Biochemist: How does a nanobody grip a site where hydrophobic side chains lie among charged ones, beside a polar stretch of loop? The target is a bacterial VapC family toxin from a type II toxin-antitoxin system.

Target sequence: MNYLIDTDVLIDWLRGKKTVLRFFQETKGVLYYSSITRKELLVGCNNISEKERILNLLRTMRIVRVDPVIALKASEFLNKYPNNPLYKSDSLIAATACVKKCFL

Starting nanobody: EVQLLESGGGLVQAGDSLRLSCAASGRTDSIYAMGWFRQAPGKEREFVAAISLVFDSTYYADSVKGRFTISRDNAKNTVYLQMNSLKPEDTAIYYCAAIRGYGPYKVYIESNYNYWGQGTQVTVSS

Folding the sequences together gives this model.
């Protein structure tokens, strides 16, 4: 089973949350992360040491880049529910999971 | 809700040391960072130091680097600020603050801190 790992799960992994550590140790599928997630994590880093820890973690997973197909899908989500307070990055993560057929 | 309680402030002479403590209680399970800000009379509140509970890293304002050390005790949900070689310009009200959330957050940006203590006075005489 393939998973798209989001920012919150990666932060919990860095925190050492036992349920998240167990998930990563026991999963048998492919782990993906979005290029958006990498950007969010790196922008929030306070120094180079934090950036290096993020990049080391991400090396164990496969990146999914936002391409025109994913971008169109995200636009469909935003247009479908115009009164829903869905943030731009949340719609791109949801669209990535939909296009890649990954669990979030 | 997170409640923060500072202690350890007081009056000291220049060159002395003080150790501030900040005990966190309530819903502490998703604290991202804890830190210290200070406000001197007639000045804006400024960042002093922070510790990331996610990265186990420390960060210091240039004005205190090398003199102050931030640390934590997870068993007691407590963060400490060891202040060495105190100067009269360190005189201020020191506030403990916490960022609760998933992140990522810049720890030196005041608006990212969503919980604040009441402050403790530190006065350094010449």
């Amino acid at each position: 089973m393939n998973y798209l790992i989001d920012t919150d799960v990666l932060i919990d992994w860095l925190r050492g949350k036992k349920t998240v550590l167990r998930f990563f140790q026991e999963t048998k599928g492919v782990l993906y992360y979005s290029s958006i997630t990498r950007k969010e994590l790196l922008v929030g880093c306070n120094n180079i040491s934090e950036k290096e820890r993020i990049l080391n973690l991400l090396r164990t997973m496969r990146i999914v880049r936002v391409d025109p197909v994913i971008a169109l899908k995200a636009s469909e989500f935003l247009n479908k529910y115009p009164n829903n307070p869905l943030y731009k990055s949340d719609s791109l993560i949801a669209a990535t999971a939909c296009v890649k057929k990954c669990f979030l | 809700e997170v409640q923060l309680l500072e202690s350890g402030g007081g009056l000291v002479q220049a060159g002395d040391s003080l150790r501030l403590s900040c005990a966190a209680s309530g819903r502490t399970d998703s604290i991202y960072a804890m830190g210290w800000f200070r406000q001197a009379p007639g000045k804006e509140r400024e960042f002093v130091a922070a510790i990331s509970l996610v990265f186990d890293s420390t960060y210091y304002a240039d004005s205190v680097k090398g003199r102050f050390t931030i640390s934590r005790d997870n068993a007691k949900n407590t963060v400490y600020l060891q202040m060495n070689s105190l100067k009269p310009e360190d005189t201020a009200i020191y506030y403990c603050a916490a960022i609760r959330g998933y992140g990522p957050y810049k720890v030196y940006i005041e608006s990212n801190y969503n919980y604040w203590g009441q402050g403790t006075q530190v006065t350094v005489s010449s």

Structural biologist: It has to cover the greasy surface while satisfying the polar groups it buries. The complexes here are computer models, and every binding outcome is a prediction drawn from them, not a measurement. Numbering runs sequentially along each chain, without an antibody scheme. Each trial is compared with the reference, the best design so far.

Biochemist: The binder's Asp56, in CDR2, has no steady target contact. Which way does affinity move with D56Y?

Structural biologist: Predicted affinity stays about level, so the change is dropped. Tyr56 hydrogen-bonds to the backbone of target Arg15, with no evident benefit.

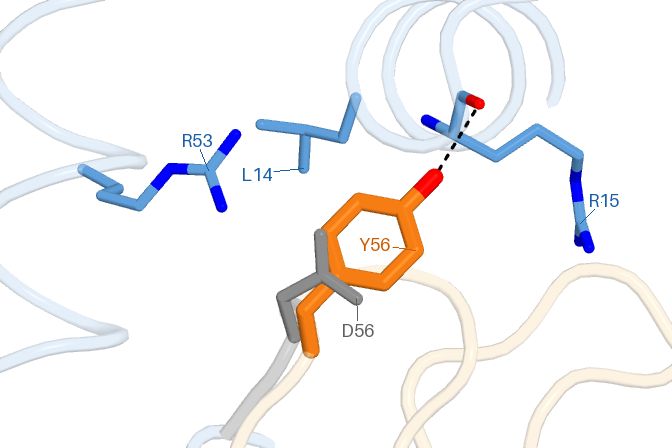
D56Y near target Leu14, Arg15 and Arg53, with the old side chain gray, the new one orange and target residues blue. Only one of the repeated predictions is pictured each time, with dashes for its possible hydrogen bonds; the text counts only contacts that most of the models share.

Biochemist: Next door, Phe55 lies against target Leu14, Glu50 and Ile54, and its backbone bonds to Arg53. Does F55W improve complementarity?

Structural biologist: No, predicted binding worsens, and Phe55 stays. The variant has no reliable placement, but the indole may be too bulky here.

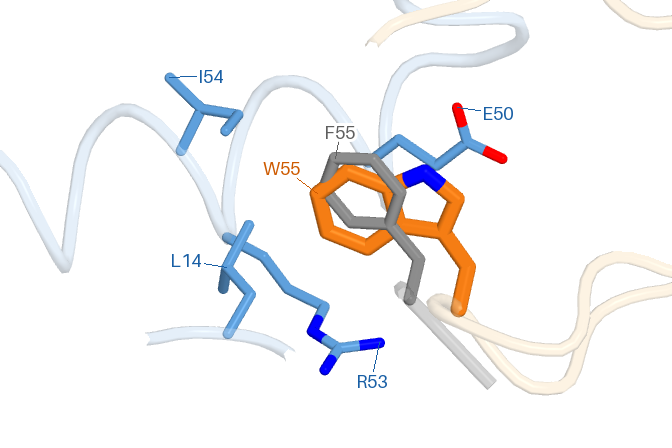
F55W beside target Leu14, Glu50, Arg53 and Ile54.

Biochemist: In CDR3, Lys106 hydrogen-bonds to the backbone of target Val43 and Cys45 and rests on Gly44. Does K106V reduce binding?

Structural biologist: Yes, modelled binding falls, so Lys106 remains. The new geometry is uncertain, but valine's side chain cannot donate those bonds, a likely cause.

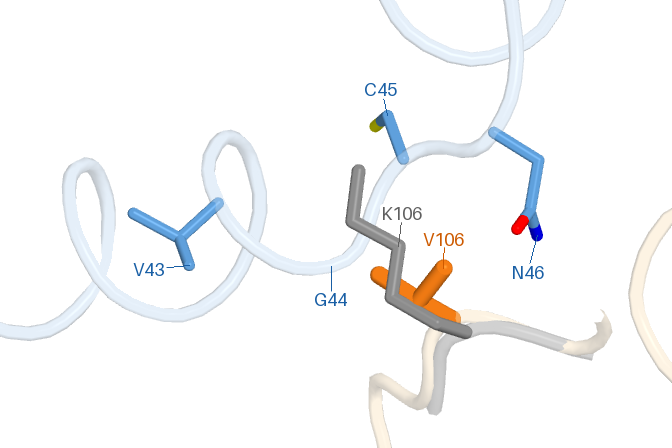
K106V beside target Val43, Gly44, Cys45 and Asn46.

Biochemist: Ile31, in CDR1, bonds through its backbone to target Arg15. Would I31L tighten or loosen the grip?

Structural biologist: Neither, by prediction, and Ile31 is kept. Leu31 only grazes that arginine, suggesting the bond contributes little.

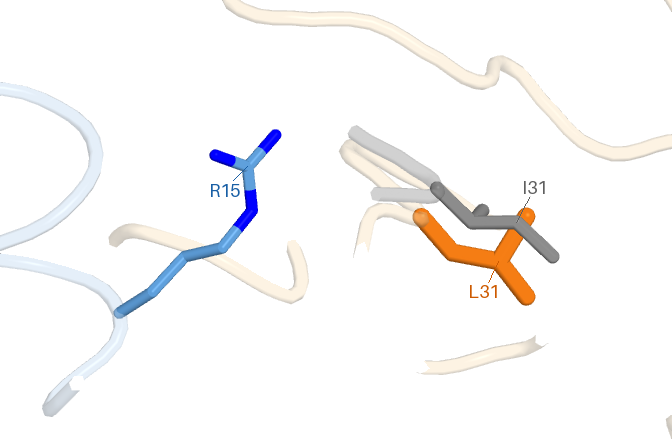
I31L beside target Arg15.

Biochemist: Now D29P, S52V, F55L and Y105W together, spanning all three CDRs. Asp29 brushes target Arg15, Ser52 brushes target Glu50, Phe55 sits as before, and Tyr105's backbone bonds to target Asn46. Where does affinity go?

Structural biologist: Downward in the prediction, so none is kept. Without a dependable structure, this trial alone cannot assign blame.

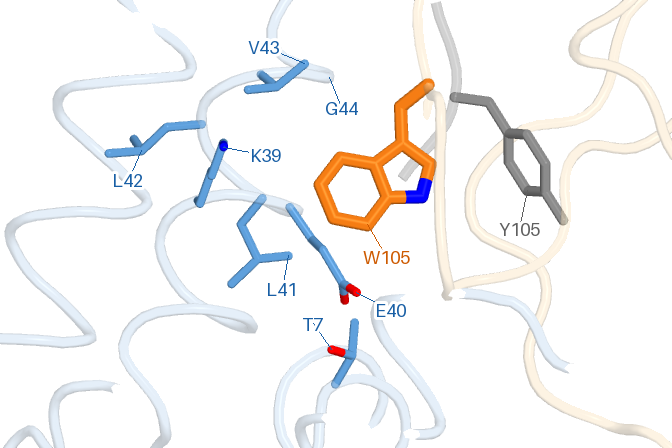
Y105W with target Thr7 and Lys39 through Gly44.

Biochemist: Does F55N, replacing the ring against target Leu14, Glu50 and Ile54, improve the fit?

Structural biologist: No, computed binding is far worse, and the reference stands. The pose is unresolved, but a small polar amide probably cannot replace that hydrophobic packing.

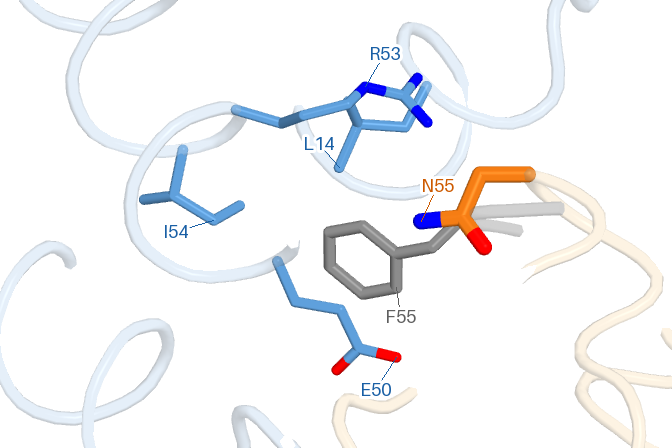
F55N, laid onto the earlier design's pose, near target Leu14, Glu50, Arg53 and Ile54.

Biochemist: Tyr105 holds target Asn46 through its own backbone. Does Y105H reduce binding?

Structural biologist: No, predicted binding holds, and the reference keeps Tyr105. His105 makes the same bond, which presumably needs no particular ring, and binder Pro104 gains contact with target Ile11.

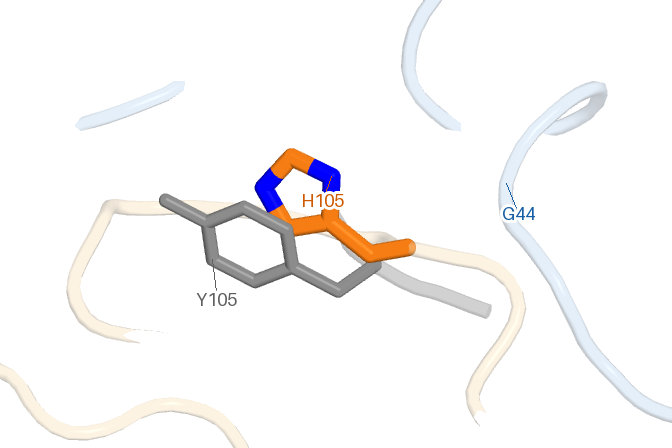
Y105H beside target Gly44.

Biochemist: Would F55L alone, at the patch around target Leu14 and Ile54, tighten or loosen the grip?

Structural biologist: Loosen it, the prediction says, so Phe55 stays. No trustworthy pose emerges. With leucine, asparagine and tryptophan all falling short, the patch seems to prefer a phenyl ring's size and shape.

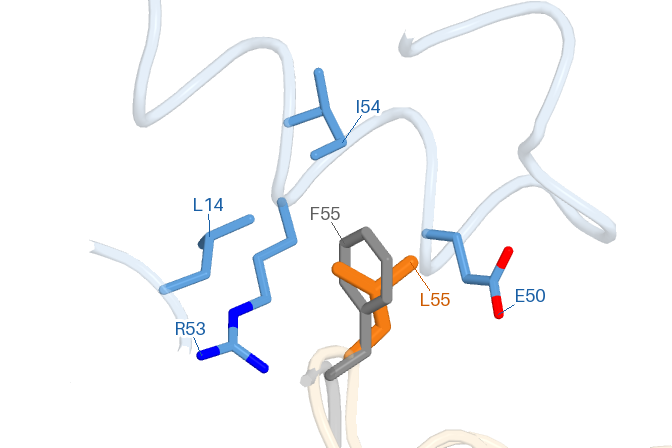
F55L beside target Leu14, Glu50, Arg53 and Ile54.

Biochemist: Tyr59, in CDR2, leans on target Asn46. Which direction does affinity take with Y59H?

Structural biologist: Upward, as computed, making this the reference. His59 keeps that contact and adds a hydrogen bond to target Glu50. The smaller ring probably puts a donor where the carboxylate can use it.

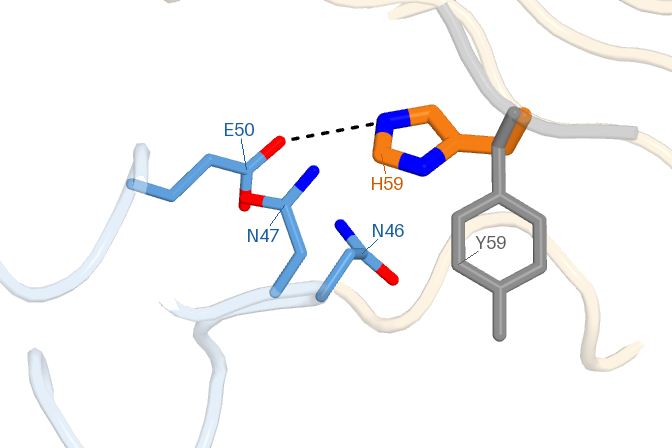
Y59H with target Asn46, Asn47 and Glu50.

Biochemist: Ser57, in the same loop, also hydrogen-bonds to target Glu50. Does S57K improve complementarity?

Structural biologist: No, predicted binding worsens sharply, and Ser57 remains. The arrangement is uncertain; despite its favorable charge, lysine may be too long for a spot that suits a short hydroxyl.

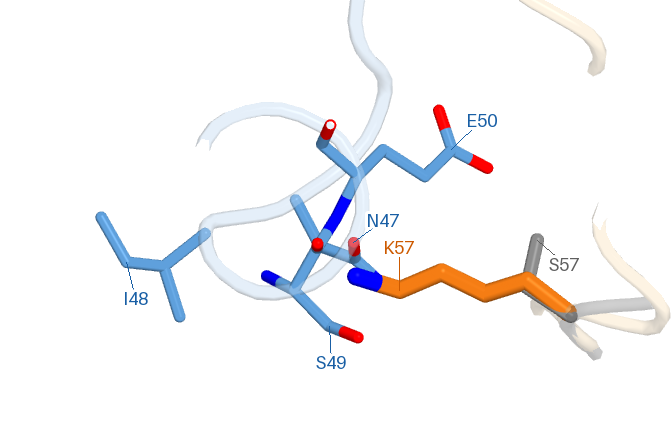
S57K, laid onto the earlier design's pose, near target Asn47, Ile48, Ser49 and Glu50.

Biochemist: Tyr102, in CDR3, lies against target Asp8 and Asp12. Does Y102W reduce binding?

Structural biologist: No, it greatly increases predicted binding and joins the reference. Trp102 instead meets target Ile11, Leu41 and Gly44 and hydrogen-bonds to the backbone of Glu40. The indole plausibly suits this spot by combining a broad hydrophobic face with an NH donor.

Other contacts shift too. Binder Asp29 and Tyr32 engage target Arg15, and Phe55 trades target Leu14 for Cys45. Binder Pro104 leaves target Gly44, while Tyr105 loses its bond to target Asn46.

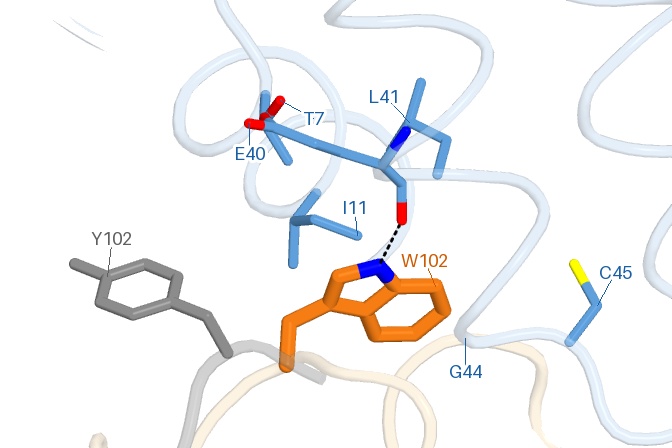
Y102W, with the old binder laid onto the new pose, near target Ile11, Glu40, Leu41 and Gly44.

Biochemist: Take W102Y, G103R, P104F and V107L, all in CDR3. Trp102 sits as described, Gly103 skims target Val43 and Gly44, and Pro104 touches that valine. Val107 lies against target Asn46 and bonds to it through its own backbone. Tighter or looser?

Structural biologist: Much looser by prediction, with no settled pose, so all are discarded. Giving up Trp102 could explain much of that; the other changes are not isolated.

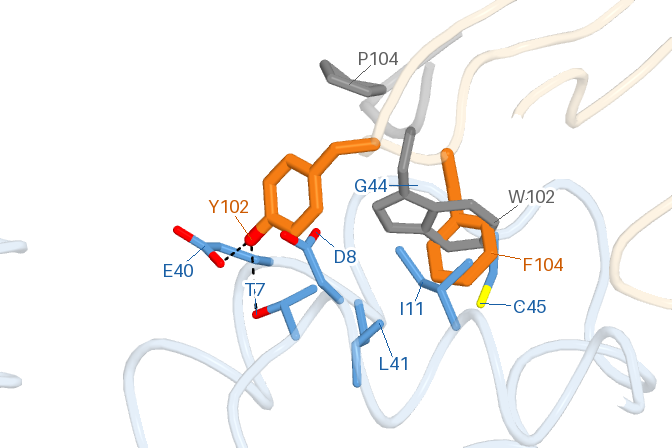
W102Y and P104F near target Asp8, Ile11, Glu40, Leu41 and Gly44.

Biochemist: What about D56Y with the CDR3 changes P104R, Y105K and N112D? Asp56 and Asn112 lack steady contacts, Pro104 touches target Val43, and Tyr105 now just brushes target Asn46. Which way does affinity move?

Structural biologist: Predicted affinity rises, and all four enter the reference. Tyr56 lies against target Arg15 and bonds to its backbone. Arg104 rests on target Val43, Lys105 skims target Val43, Gly44 and Asn46, and Asp112 has no steady partner. Binder Lys106 gains a bond to the backbone of target Val43, while Ser57 loses packing against target Glu50. No single change can take the credit, especially as D56Y alone is neutral in the starting design.

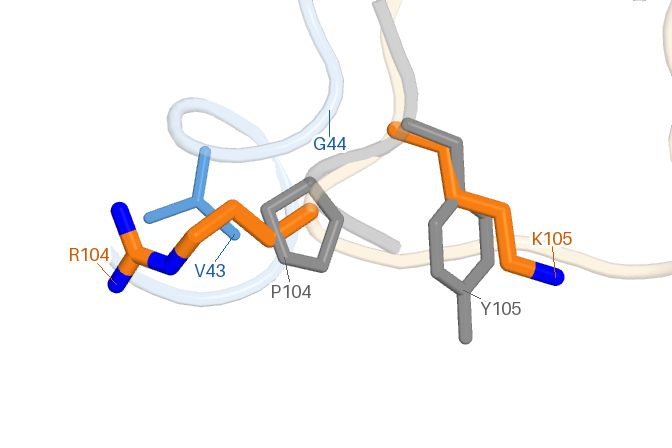
P104R and Y105K beside target Val43 and Gly44.

Biochemist: With Arg104 resting on target Val43, does the reversal R104P improve the fit?

Structural biologist: No, modelled binding is about unchanged, so Arg104 stays. Proline touches the same valine, which suggests the preceding gain does not depend on arginine.

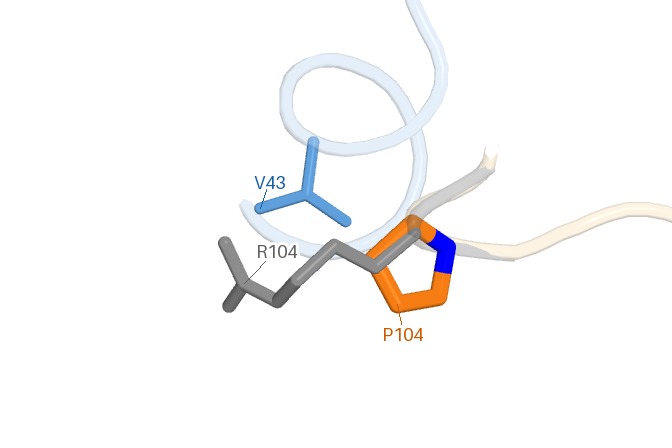
R104P beside target Val43.

Biochemist: Trp102 covers target Ile11, Leu41 and Gly44 and bonds to Glu40's backbone. Does W102K reduce binding?

Structural biologist: Yes, severely in the prediction, and Trp102 is retained. The variant cannot be placed reliably. Lysine can donate hydrogen bonds, but probably cannot replace the broad, rigid ring.

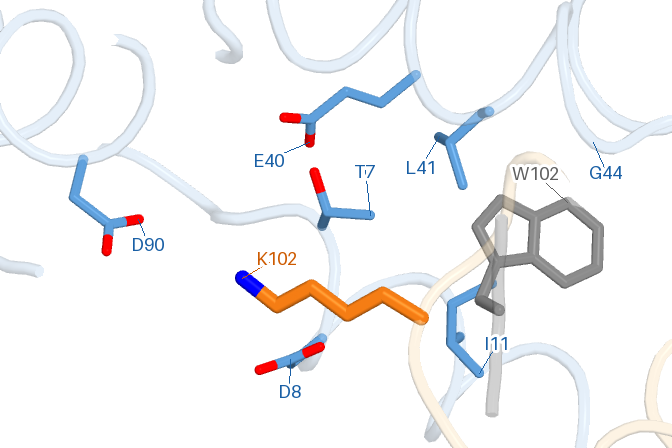
W102K near target Asp8, Ile11, Glu40, Leu41, Gly44 and Asp90.

Biochemist: Consider Y32W, V54F, K106I and V107Q. Tyr32 in CDR1 and Val54 in CDR2 both contact target Ile11 and Arg15, with Val54 also reaching target Leu14. Lys106 bonds to the backbone of target Val43 and Cys45, and Val107 holds target Asn46. Would the grip tighten or loosen?

Structural biologist: It is expected to loosen greatly, so the reference stands. Crowding by larger rings and loss of the lysine's bonds are both plausible, but the pose is uncertain and the causes cannot be separated.

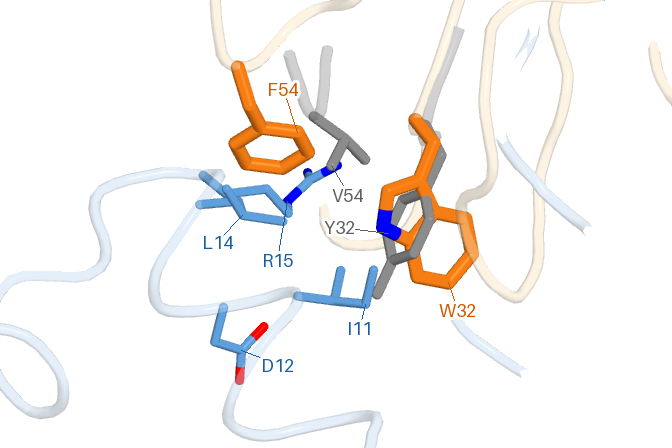
V54F and Y32W, laid onto the earlier design's pose, near target Ile11, Asp12, Leu14 and Arg15.

Biochemist: And I31W, S57I, K106Q and V107Q? Ile31's backbone bonds to target Arg15, Ser57 bonds to target Glu50, and Lys106 and Val107 hold target Val43, Cys45 and Asn46. Where does affinity move?

Structural biologist: Far downward, as computed, and none is kept. There is no dependable structure. Isoleucine lacks serine's hydroxyl and glutamine lacks lysine's charge, which may matter, though any of the four could contribute.

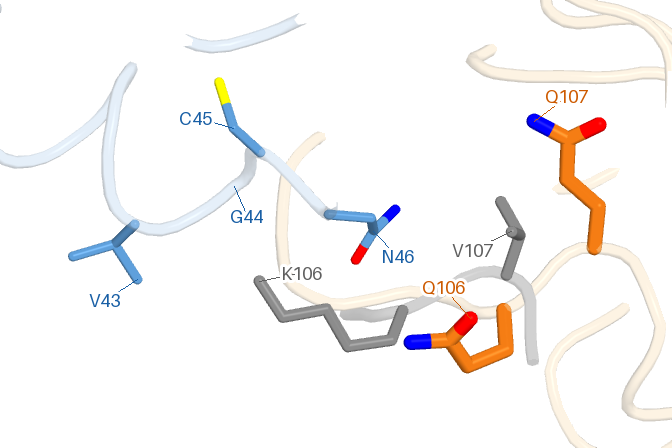
K106Q and V107Q beside target Val43, Gly44, Cys45 and Asn46.

Biochemist: Which design comes out best overall?

Structural biologist: The one carrying D56Y, Y59H, Y102W, P104R, Y105K and N112D. It is predicted to bind far better than the start, with a confidently modelled interface.

Final sequence: EVQLLESGGGLVQAGDSLRLSCAASGRTDSIYAMGWFRQAPGKEREFVAAISLVFYSTHYADSVKGRFTISRDNAKNTVYLQMNSLKPEDTAIYYCAAIRGWGRKKVYIESDYNYWGQGTQVTVSS

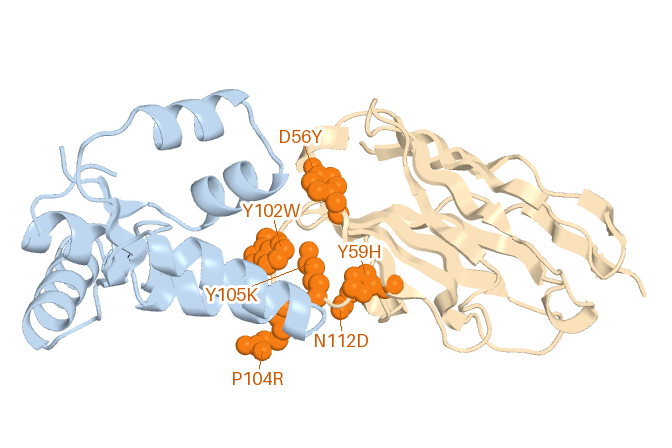
The whole final complex, with the target pale blue, the binder pale orange and side chains that differ from the start as orange spheres.

Biochemist: So what does this target want from a binder?

Structural biologist: The predictions favor two aromatic anchors: tryptophan at 102, against target Ile11, Leu41 and Gly44 with a bond to Glu40's backbone, and phenylalanine at 55, against target Cys45, Glu50, Arg53 and Ile54. They favor compact donors, Ser57 and His59, facing target Glu50, and a long lysine at 106 reaching the backbone of target Val43 and Cys45.

Binder Val107 holds target Asn46, while Tyr32, Val54 and Tyr56 gather around target Arg15, though their separate contributions are unsettled. Binder positions 31, 104 and 105 tolerate the single changes tried. The predictions argue against resizing Phe55 or making it polar, swapping Lys106 for a short hydrophobe, and placing lysine at 57 or 102, even with acidic target residues nearby.